Design review of a nanobody against a surface antigen domain-containing protein from Pseudomonadota

Target sequence, possibly a single domain: MRAVEFATIAAIVMVSIAPSAYSQALGFMDYSPIAYYTTEDNRIADEAGLDALDNYADMTVRKWSNPATGASGTITPLETYSNEAGHTCRKARAIDRTTSPPLQGQFTFHLCKDPEKGWQFVKKK

Starting nanobody, numbered sequentially along the chain: QVQLVESGGGLVQPGRSLRLSCAASGYNFLTSRMAWYRQAPGKQRELVASIILGVFTDYADSVKGRFTISRDNGKNTVYLQMNSLKPEDTAVYYCNVNINGYWGQGTQVTVSS

Predicted structure:
């Protein structure tokens, strides 16, 4: 099935992509660089984010980049505290950049480290 | 390889609720944009709701206040809670990870009396 017929289509995986890749119904969050990350960008950013959350002191910048795509960013822990369950929590800032399209953005968020599930995004309040 | 599987669609009466689920496998994204889109017959696919970093949400005006997107990072699953459903919400709903990333096959939602 695959190799021969419609090799052009490699389509088995890519058919589901075509129409959605052209969608003009992009929302306002689609101006965020994160919306345009590849899977590899996500992996590199996640590795850097987890490293920063586990190992970086507050106010210390962890940089990352993907030379293949031009995506890059930073994660900076800003504040460390404990929740009511005694889990370690951190306020952090991410700066994210892409080059195609050329976008940048900044997010400030909170995570708490669950003993079984790892770092989980949470609302501060 | 990443796969997205939607579930939870169906036929319901106006005013009722449905909850859609999209289970992602192959990679558990922490830094991502996940979204629900929908496409009614004869119409363009449109953004319904999106979530970035599990917490920053946005909604189409037509669903704001009725639909809620959420994500469970531990399960790599995104949800769409659809309340006060209207016939105009009838469509195939698609899960998406990043605009240039991955799309599911869709799940049908039909709101009819």
């Amino acid at each position: 099935m695959r190799a021969v017929e419609f090799a052009t289509i490699a389509a088995i995986v890519m058919v589901s992509i075509a129409p959605s890749a052209y969608s003009q119904a992009l929302g306002f969050m689609d101006y965020s660089p994160i919306a345009y990350y590849t899977t590899e960008d996500n992996r590199i950013a996640d590795e850097a984010g987890l490293d920063a959350l586990d190992n970086y002191a507050d106010m210390t910048v962890r940089k990352w980049s993907n030379p293949a795509t031009g995506a890059s960013g930073t994660i900076t822990p800003l504040e460390t505290y404990s929740n009511e369950a005694g889990h370690t929590c951190r306020k952090a800032r991410a700066i994210d950049r892409t080059t195609s399209p050329p976008l940048q953005g900044q997010f400030t968020f909170h995570l708490c480290k669950d003993p079984e599930k790892g770092w989980q995004f949470v609302k501060k309040k | 390889q990443v796969q997205l599987v939607e579930s939870g669609g169906g036929l319901v009466q106006p005013g009722r609720s449905l909850r859609l689920s999209c289970a992602a496998s192959g990679y558990n994204f922490l830094t991502s944009r996940m979204a629900w889109y929908r496409q009614a017959p004869g119409k363009q696919r449109e953004l319904v709701a999106s979530i970035i970093l599990g917490v920053f949400t946005d909604y189409a005006d037509s669903v704001k206040g009725r639909f809620t997107i959420s994500r469970d990072n531990g399960k790599n699953t995104v949800y769409l809670q659809m309340n006060s459903l209207k016939p105009e919400d009838t469509a195939v709903y698609y899960c998406n990870v990043n605009i240039n990333g991955y799309w599911g096959q869709g799940t049908q939602v039909t709101v009819s009396s």

All structures here were computed rather than measured, so every effect on binding is a prediction.

The first candidate was R33Y in CDR1, where arginine formed a salt bridge with target Asp30 and lay against Ala35. The modelled interface improved, and this became the parent sequence. Tyrosine hydrogen-bonded to Asp30, kept Ala35 and added Ile34, probably gaining nonpolar contact while still satisfying the carboxylate.

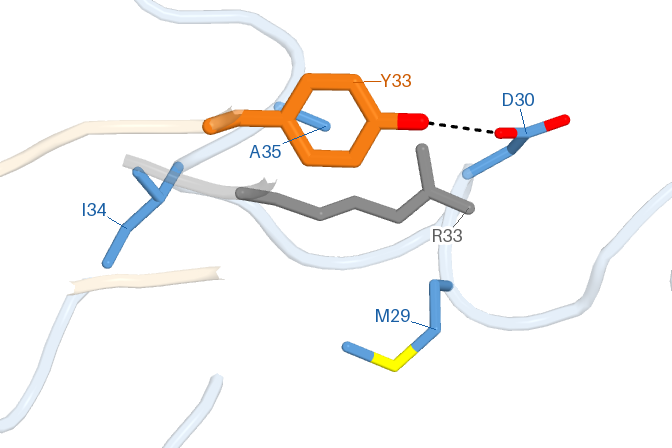
R33Y beside target Asp30, Ile34 and Ala35, with the old side chain gray, the new one orange and the target blue. Dashes in these pictures mark polar contacts in a single prediction; the description keeps to bonds found in a majority of the models.

N98Y replaced a CDR3 asparagine that hydrogen-bonded to target Asn42 and the backbone of Tyr37. Predicted affinity fell sharply. No reliable binding pose emerged; the ring probably could not fit where the small amide had bonded.

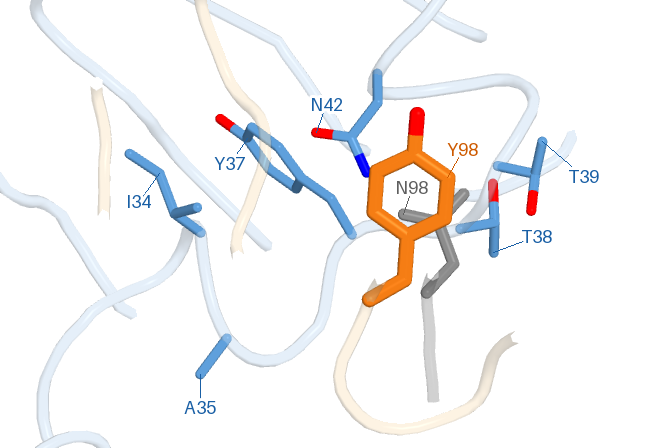
N98Y with target Tyr37 and Asn42.

In CDR2, I52Y changed a residue nestled against target Met29, Ile34 and Phe107. The modelled interface deteriorated severely. The complex could not be placed with confidence, suggesting that this hydrophobic spot lacked room for tyrosine.

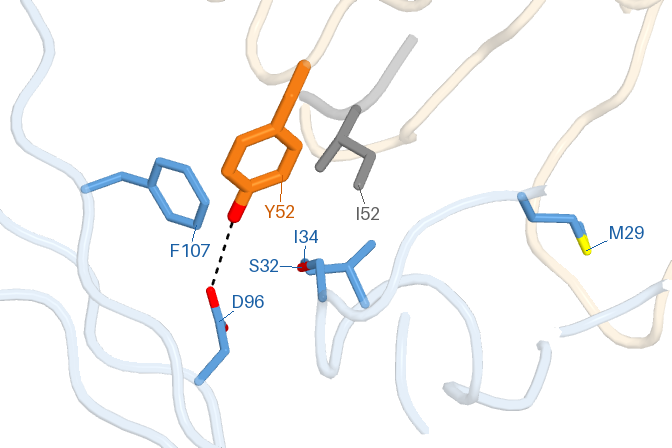
I52Y with target Met29, Ile34 and Phe107.

D58Y, also in CDR2, replaced an aspartate resting on target Met29. It was predicted to weaken binding greatly. Again the pose was uncertain, and the aspartate's modest contact does not explain so large a loss.

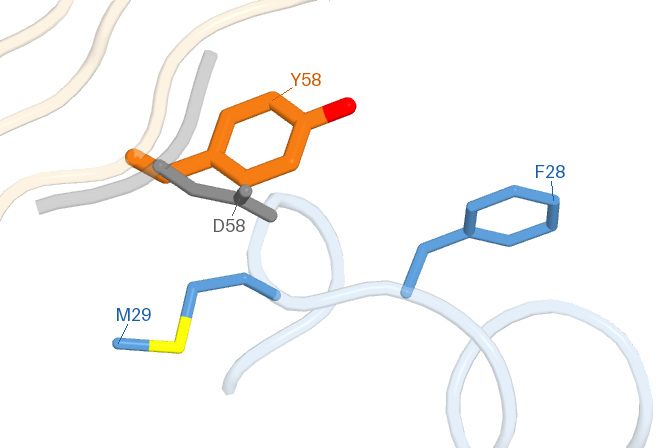
D58Y with target Phe28 and Met29.

L53G removed a CDR2 side chain that met target Ile34, Phe107, Phe109 and Phe121. The modelled interaction got much weaker. Glycine only grazed Phe121, the binder shifted, and its Thr31 lost contacts too. Leucine had probably anchored the loop in this aromatic patch.

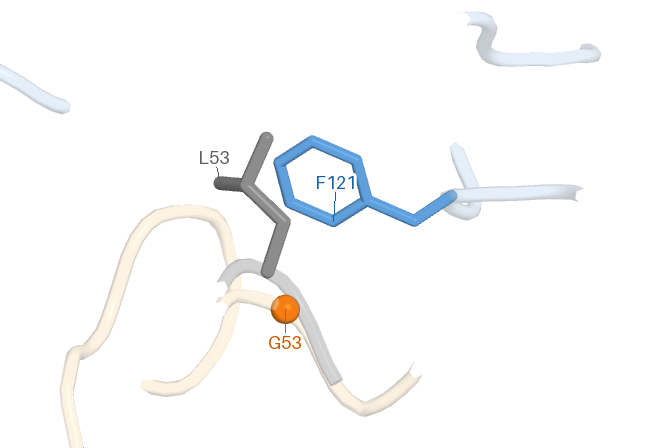
L53G near target Phe121, with the old binder overlaid on the new pose.

I99K altered a CDR3 residue that touched target Ala35 and Tyr36 and shared a backbone hydrogen bond with Ala35. Predicted affinity rose, and the mutation joined R33Y in the parent sequence. Lysine kept those contacts and added a salt bridge to target Asp30. Its long carbon chain apparently stood in for isoleucine while carrying a charge to the acid.

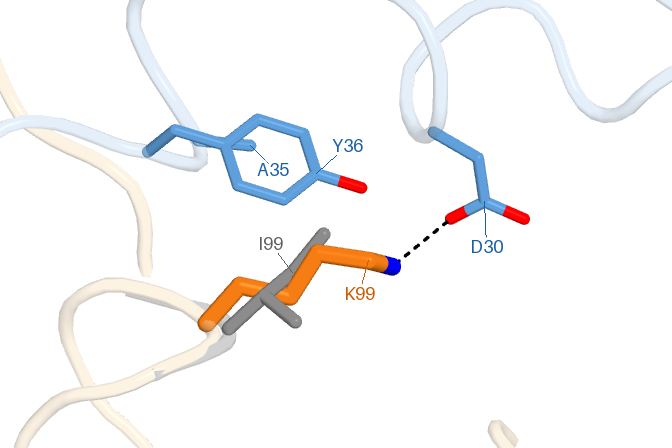
I99K with target Asp30, Ala35 and Tyr36.

The next candidate paired S32V in CDR1 with N100F in CDR3. The serine had only brushed target Ile34 and Asn42, and the asparagine Tyr36. Together they were predicted to weaken binding severely. No dependable pose was found. Crowding or altered loop shape is possible, but neither mutation can be singled out.

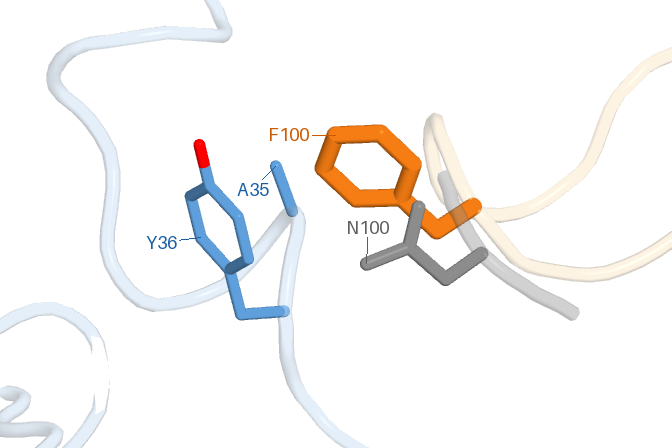
N100F with target Ala35 and Tyr36.

F29R replaced a CDR1 ring lying along target Asn42, Arg43 and Asp46. The modelled interface deteriorated markedly. Arginine made a salt bridge with Asp46 and a hydrogen bond to the Asn42 backbone, but lost Arg43, while binder Tyr27 and Thr31 also gave up contacts. An aromatic face may suit this helix better than a positive charge beside Arg43.

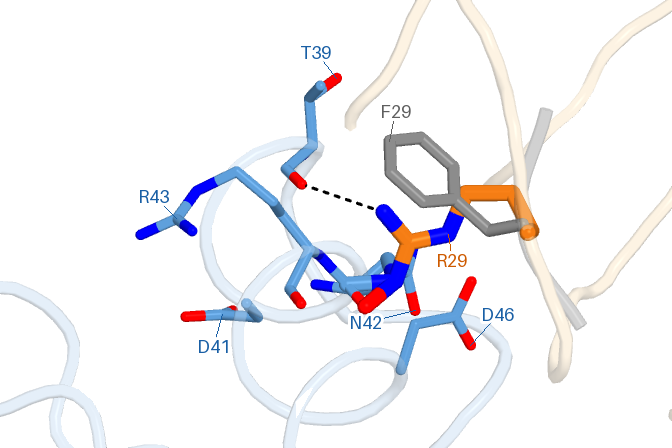
F29R with target Asn42, Arg43 and Asp46.

S32L and Y33F came together in CDR1, where serine skimmed target Ile34 and Asn42 and tyrosine rested on Ile34 and Ala35. Predicted affinity fell steeply. Leucine reached Ile34, but phenylalanine kept only Ala35, the pose moved, and binder Phe29 left target Asn42 and Asp46. Either the added bulk or the missing hydroxyl could have been responsible.

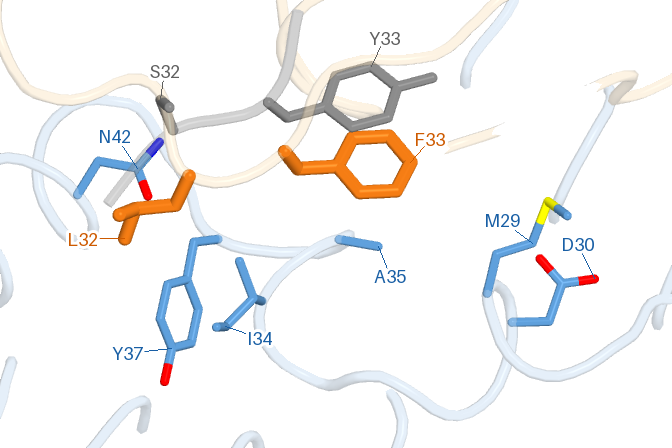
S32L and Y33F with target Asp30, Ile34, Ala35 and Asn42.

Another CDR1 pair was L30Y and T31W. Leucine touched target Leu50 and Phe121, while threonine touched Ile34, Tyr37 and Ala45 and hydrogen-bonded to Asp46. Their backbones both bonded to Asp46, and threonine's also to Asn42. The modelled interaction got stronger, and both mutations entered the parent sequence. With the backbone bonds intact, Tyr30 added packing on target Asp46 and Trp119 and a hydrogen bond to the Trp119 backbone. Trp31 reached target Gly49, Ile75, Ala94 and Phe109 and hydrogen-bonded to Asp96. The rings probably filled vacant space between the target's helix and strands, though their separate shares are unknown.

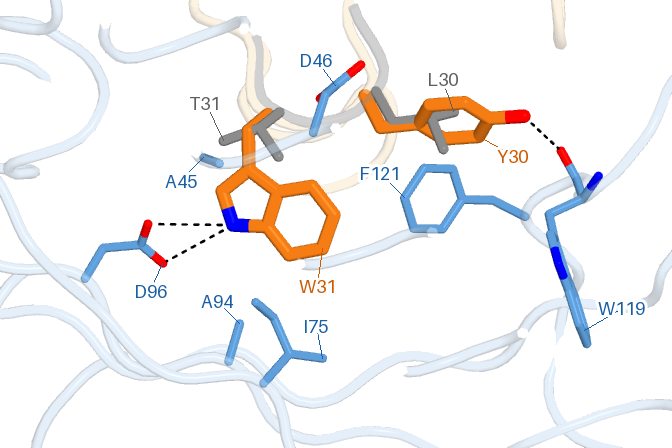
L30Y and T31W with target Asp46, Ile75, Ala94, Asp96, Trp119 and Phe121.

K99S shortened the CDR3 lysine that paired with target Asp30 and lay across Ala35 and Tyr36. The modelled interaction became far weaker. Serine hydrogen-bonded to the Ala35 backbone but lost the salt bridge and the packing, suggesting that both reach and charge mattered.

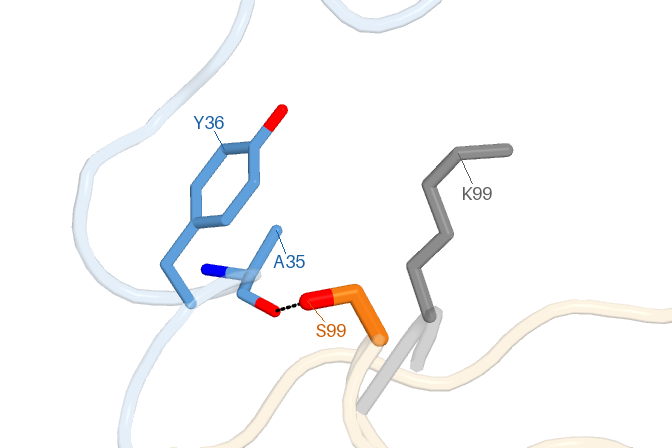
K99S near target Ala35 and Tyr36, with the old binder overlaid on the new pose.

S50T and I52S were combined in CDR2. The serine barely reached target Met29, whereas the isoleucine contacted Met29, Ile34 and Phe107. Predicted affinity fell a long way. Thr50 only grazed target Leu26 and Asp30, and Ser52 retained just Met29. Lost hydrophobic packing is a plausible cause, although I52S was not tested alone.

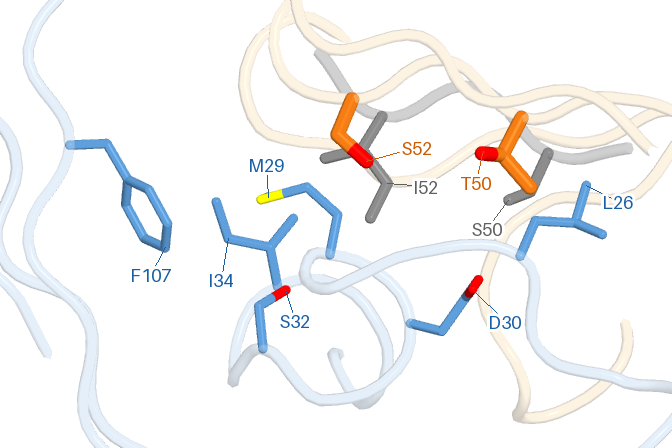
S50T and I52S with target Leu26, Met29, Asp30, Ile34 and Phe107.

W31R exchanged the CDR1 tryptophan that sat among target Ile34, Ala45, Gly49, Ile75, Ala94 and Phe109 and bonded to Asp96. The modelled interface deteriorated badly. Arginine formed a salt bridge with Asp96 but lost that packing and the backbone bond to Asn42. An ion pair apparently could not compensate for leaving a mostly nonpolar pocket unfilled.

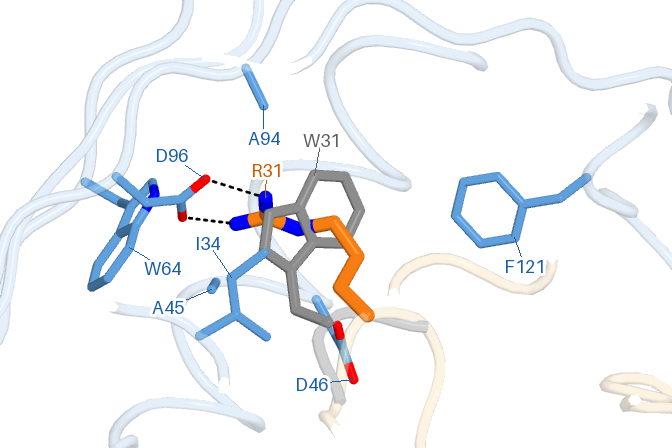
W31R with target Ile34, Ala45, Asp46, Ala94 and Asp96.

Y33H changed the CDR1 tyrosine that, in this parent sequence, hydrogen-bonded to target Asp30 and touched Ile34 and Ala35. It was predicted to weaken binding substantially. Histidine kept the packing but not the hydrogen bond, probably because it was too short to reach Asp30.

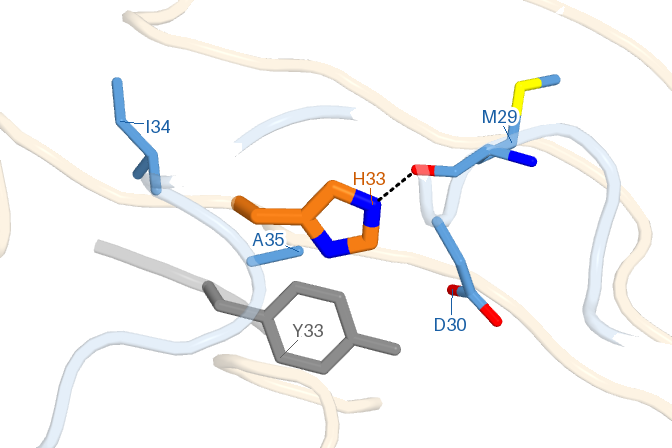
Y33H with target Asp30, Ile34 and Ala35.

N98V returned to the CDR3 asparagine bonded to target Asn42 and the Tyr37 backbone. The modelled interaction got much weaker. Valine lost those bonds and scarcely touched Ala35 and Tyr37. Since both a large and a small replacement fared poorly, the amide's hydrogen bonding was probably what counted.

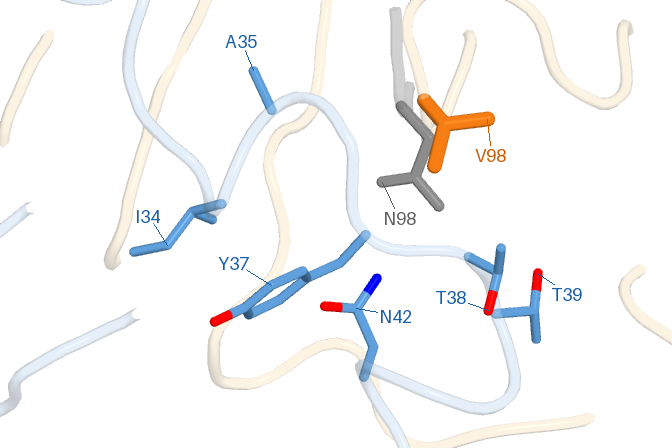
N98V with target Ala35, Tyr37 and Asn42.

L53I substituted an isomer for the CDR2 leucine against target Ile34, Phe107, Phe109 and Phe121. Predicted affinity fell sharply. Isoleucine held Phe107 and Phe121 but missed Ile34 and Phe109. Branching nearer the backbone probably left the patch incompletely covered, so hydrophobicity alone seemed insufficient.

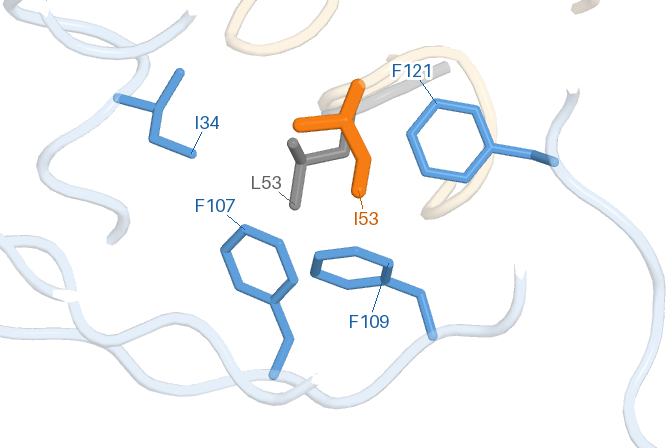
L53I with target Ile34, Phe107, Phe109 and Phe121.

F29Y in CDR1 was paired with D58T in CDR2. The phenylalanine lay on target Asn42, Arg43 and Asp46, and the aspartate touched Met29 and hydrogen-bonded to its backbone. The modelled interface was essentially unchanged, and the parent sequence was retained. Tyrosine preserved the ring's contacts, while threonine made no consistent contact. Binder Asp58 may therefore be dispensable, unless the two mutations offset each other.

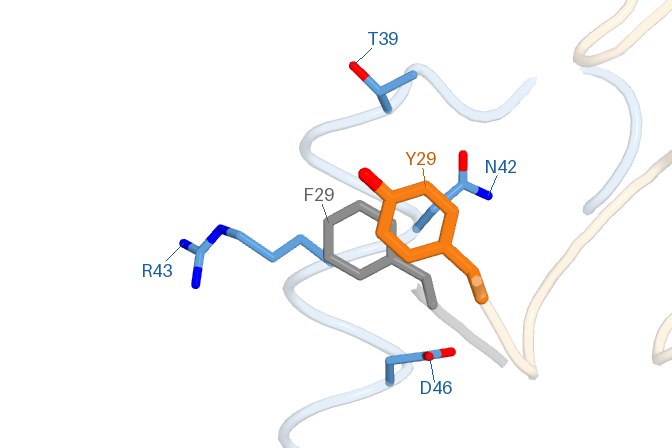
F29Y with target Asn42, Arg43 and Asp46.

The best design carried L30Y, T31W, R33Y and I99K. Its interface was modelled with confidence, and its predicted affinity was far above that of the start.

Final sequence: QVQLVESGGGLVQPGRSLRLSCAASGYNFYWSYMAWYRQAPGKQRELVASIILGVFTDYADSVKGRFTISRDNGKNTVYLQMNSLKPEDTAVYYCNVNKNGYWGQGTQVTVSS

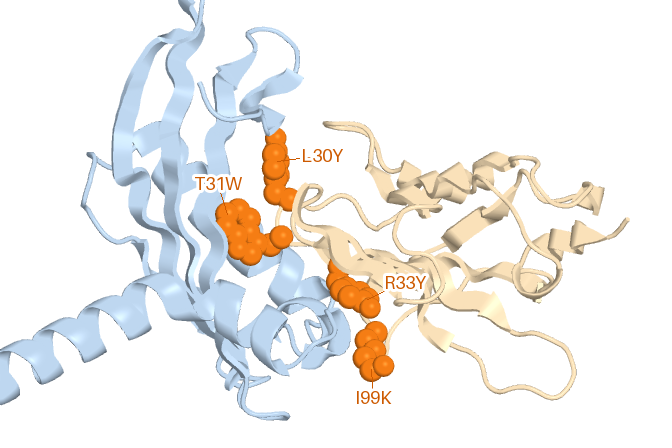
The final complex, with the target pale blue, the binder pale orange and the mutated side chains as orange spheres.

The predictions favor a binder that covers this target's hydrophobic surface with closely fitting side chains. In CDR1, that means tryptophan at 31 in the pocket by target Ile75, Ala94 and Phe109, alongside tyrosine at 30 against Trp119 and Phe121, with backbone bonds to Asn42 and Asp46 preserved. Position 29 suits an aromatic ring, phenylalanine or probably tyrosine. In CDR2, Ile52 and Leu53 are favored against target Ile34 and the neighboring phenylalanines, supported by the unvaried Val55 and Phe56.

The favored polar residues are binder Tyr33 and Lys99, both long enough to reach target Asp30 while packing on Ala35, and Asn98 for target Asn42 and the Tyr37 backbone. The predictions argue against trading a well-packed ring for a salt bridge at 29 or 31, shortening 33 or 99, reshaping 53, replacing Asn98, or placing tyrosine at 52 or 58. Enlarging Ser32 and shrinking Ile52 also look risky, though those changes appeared only in paired mutations.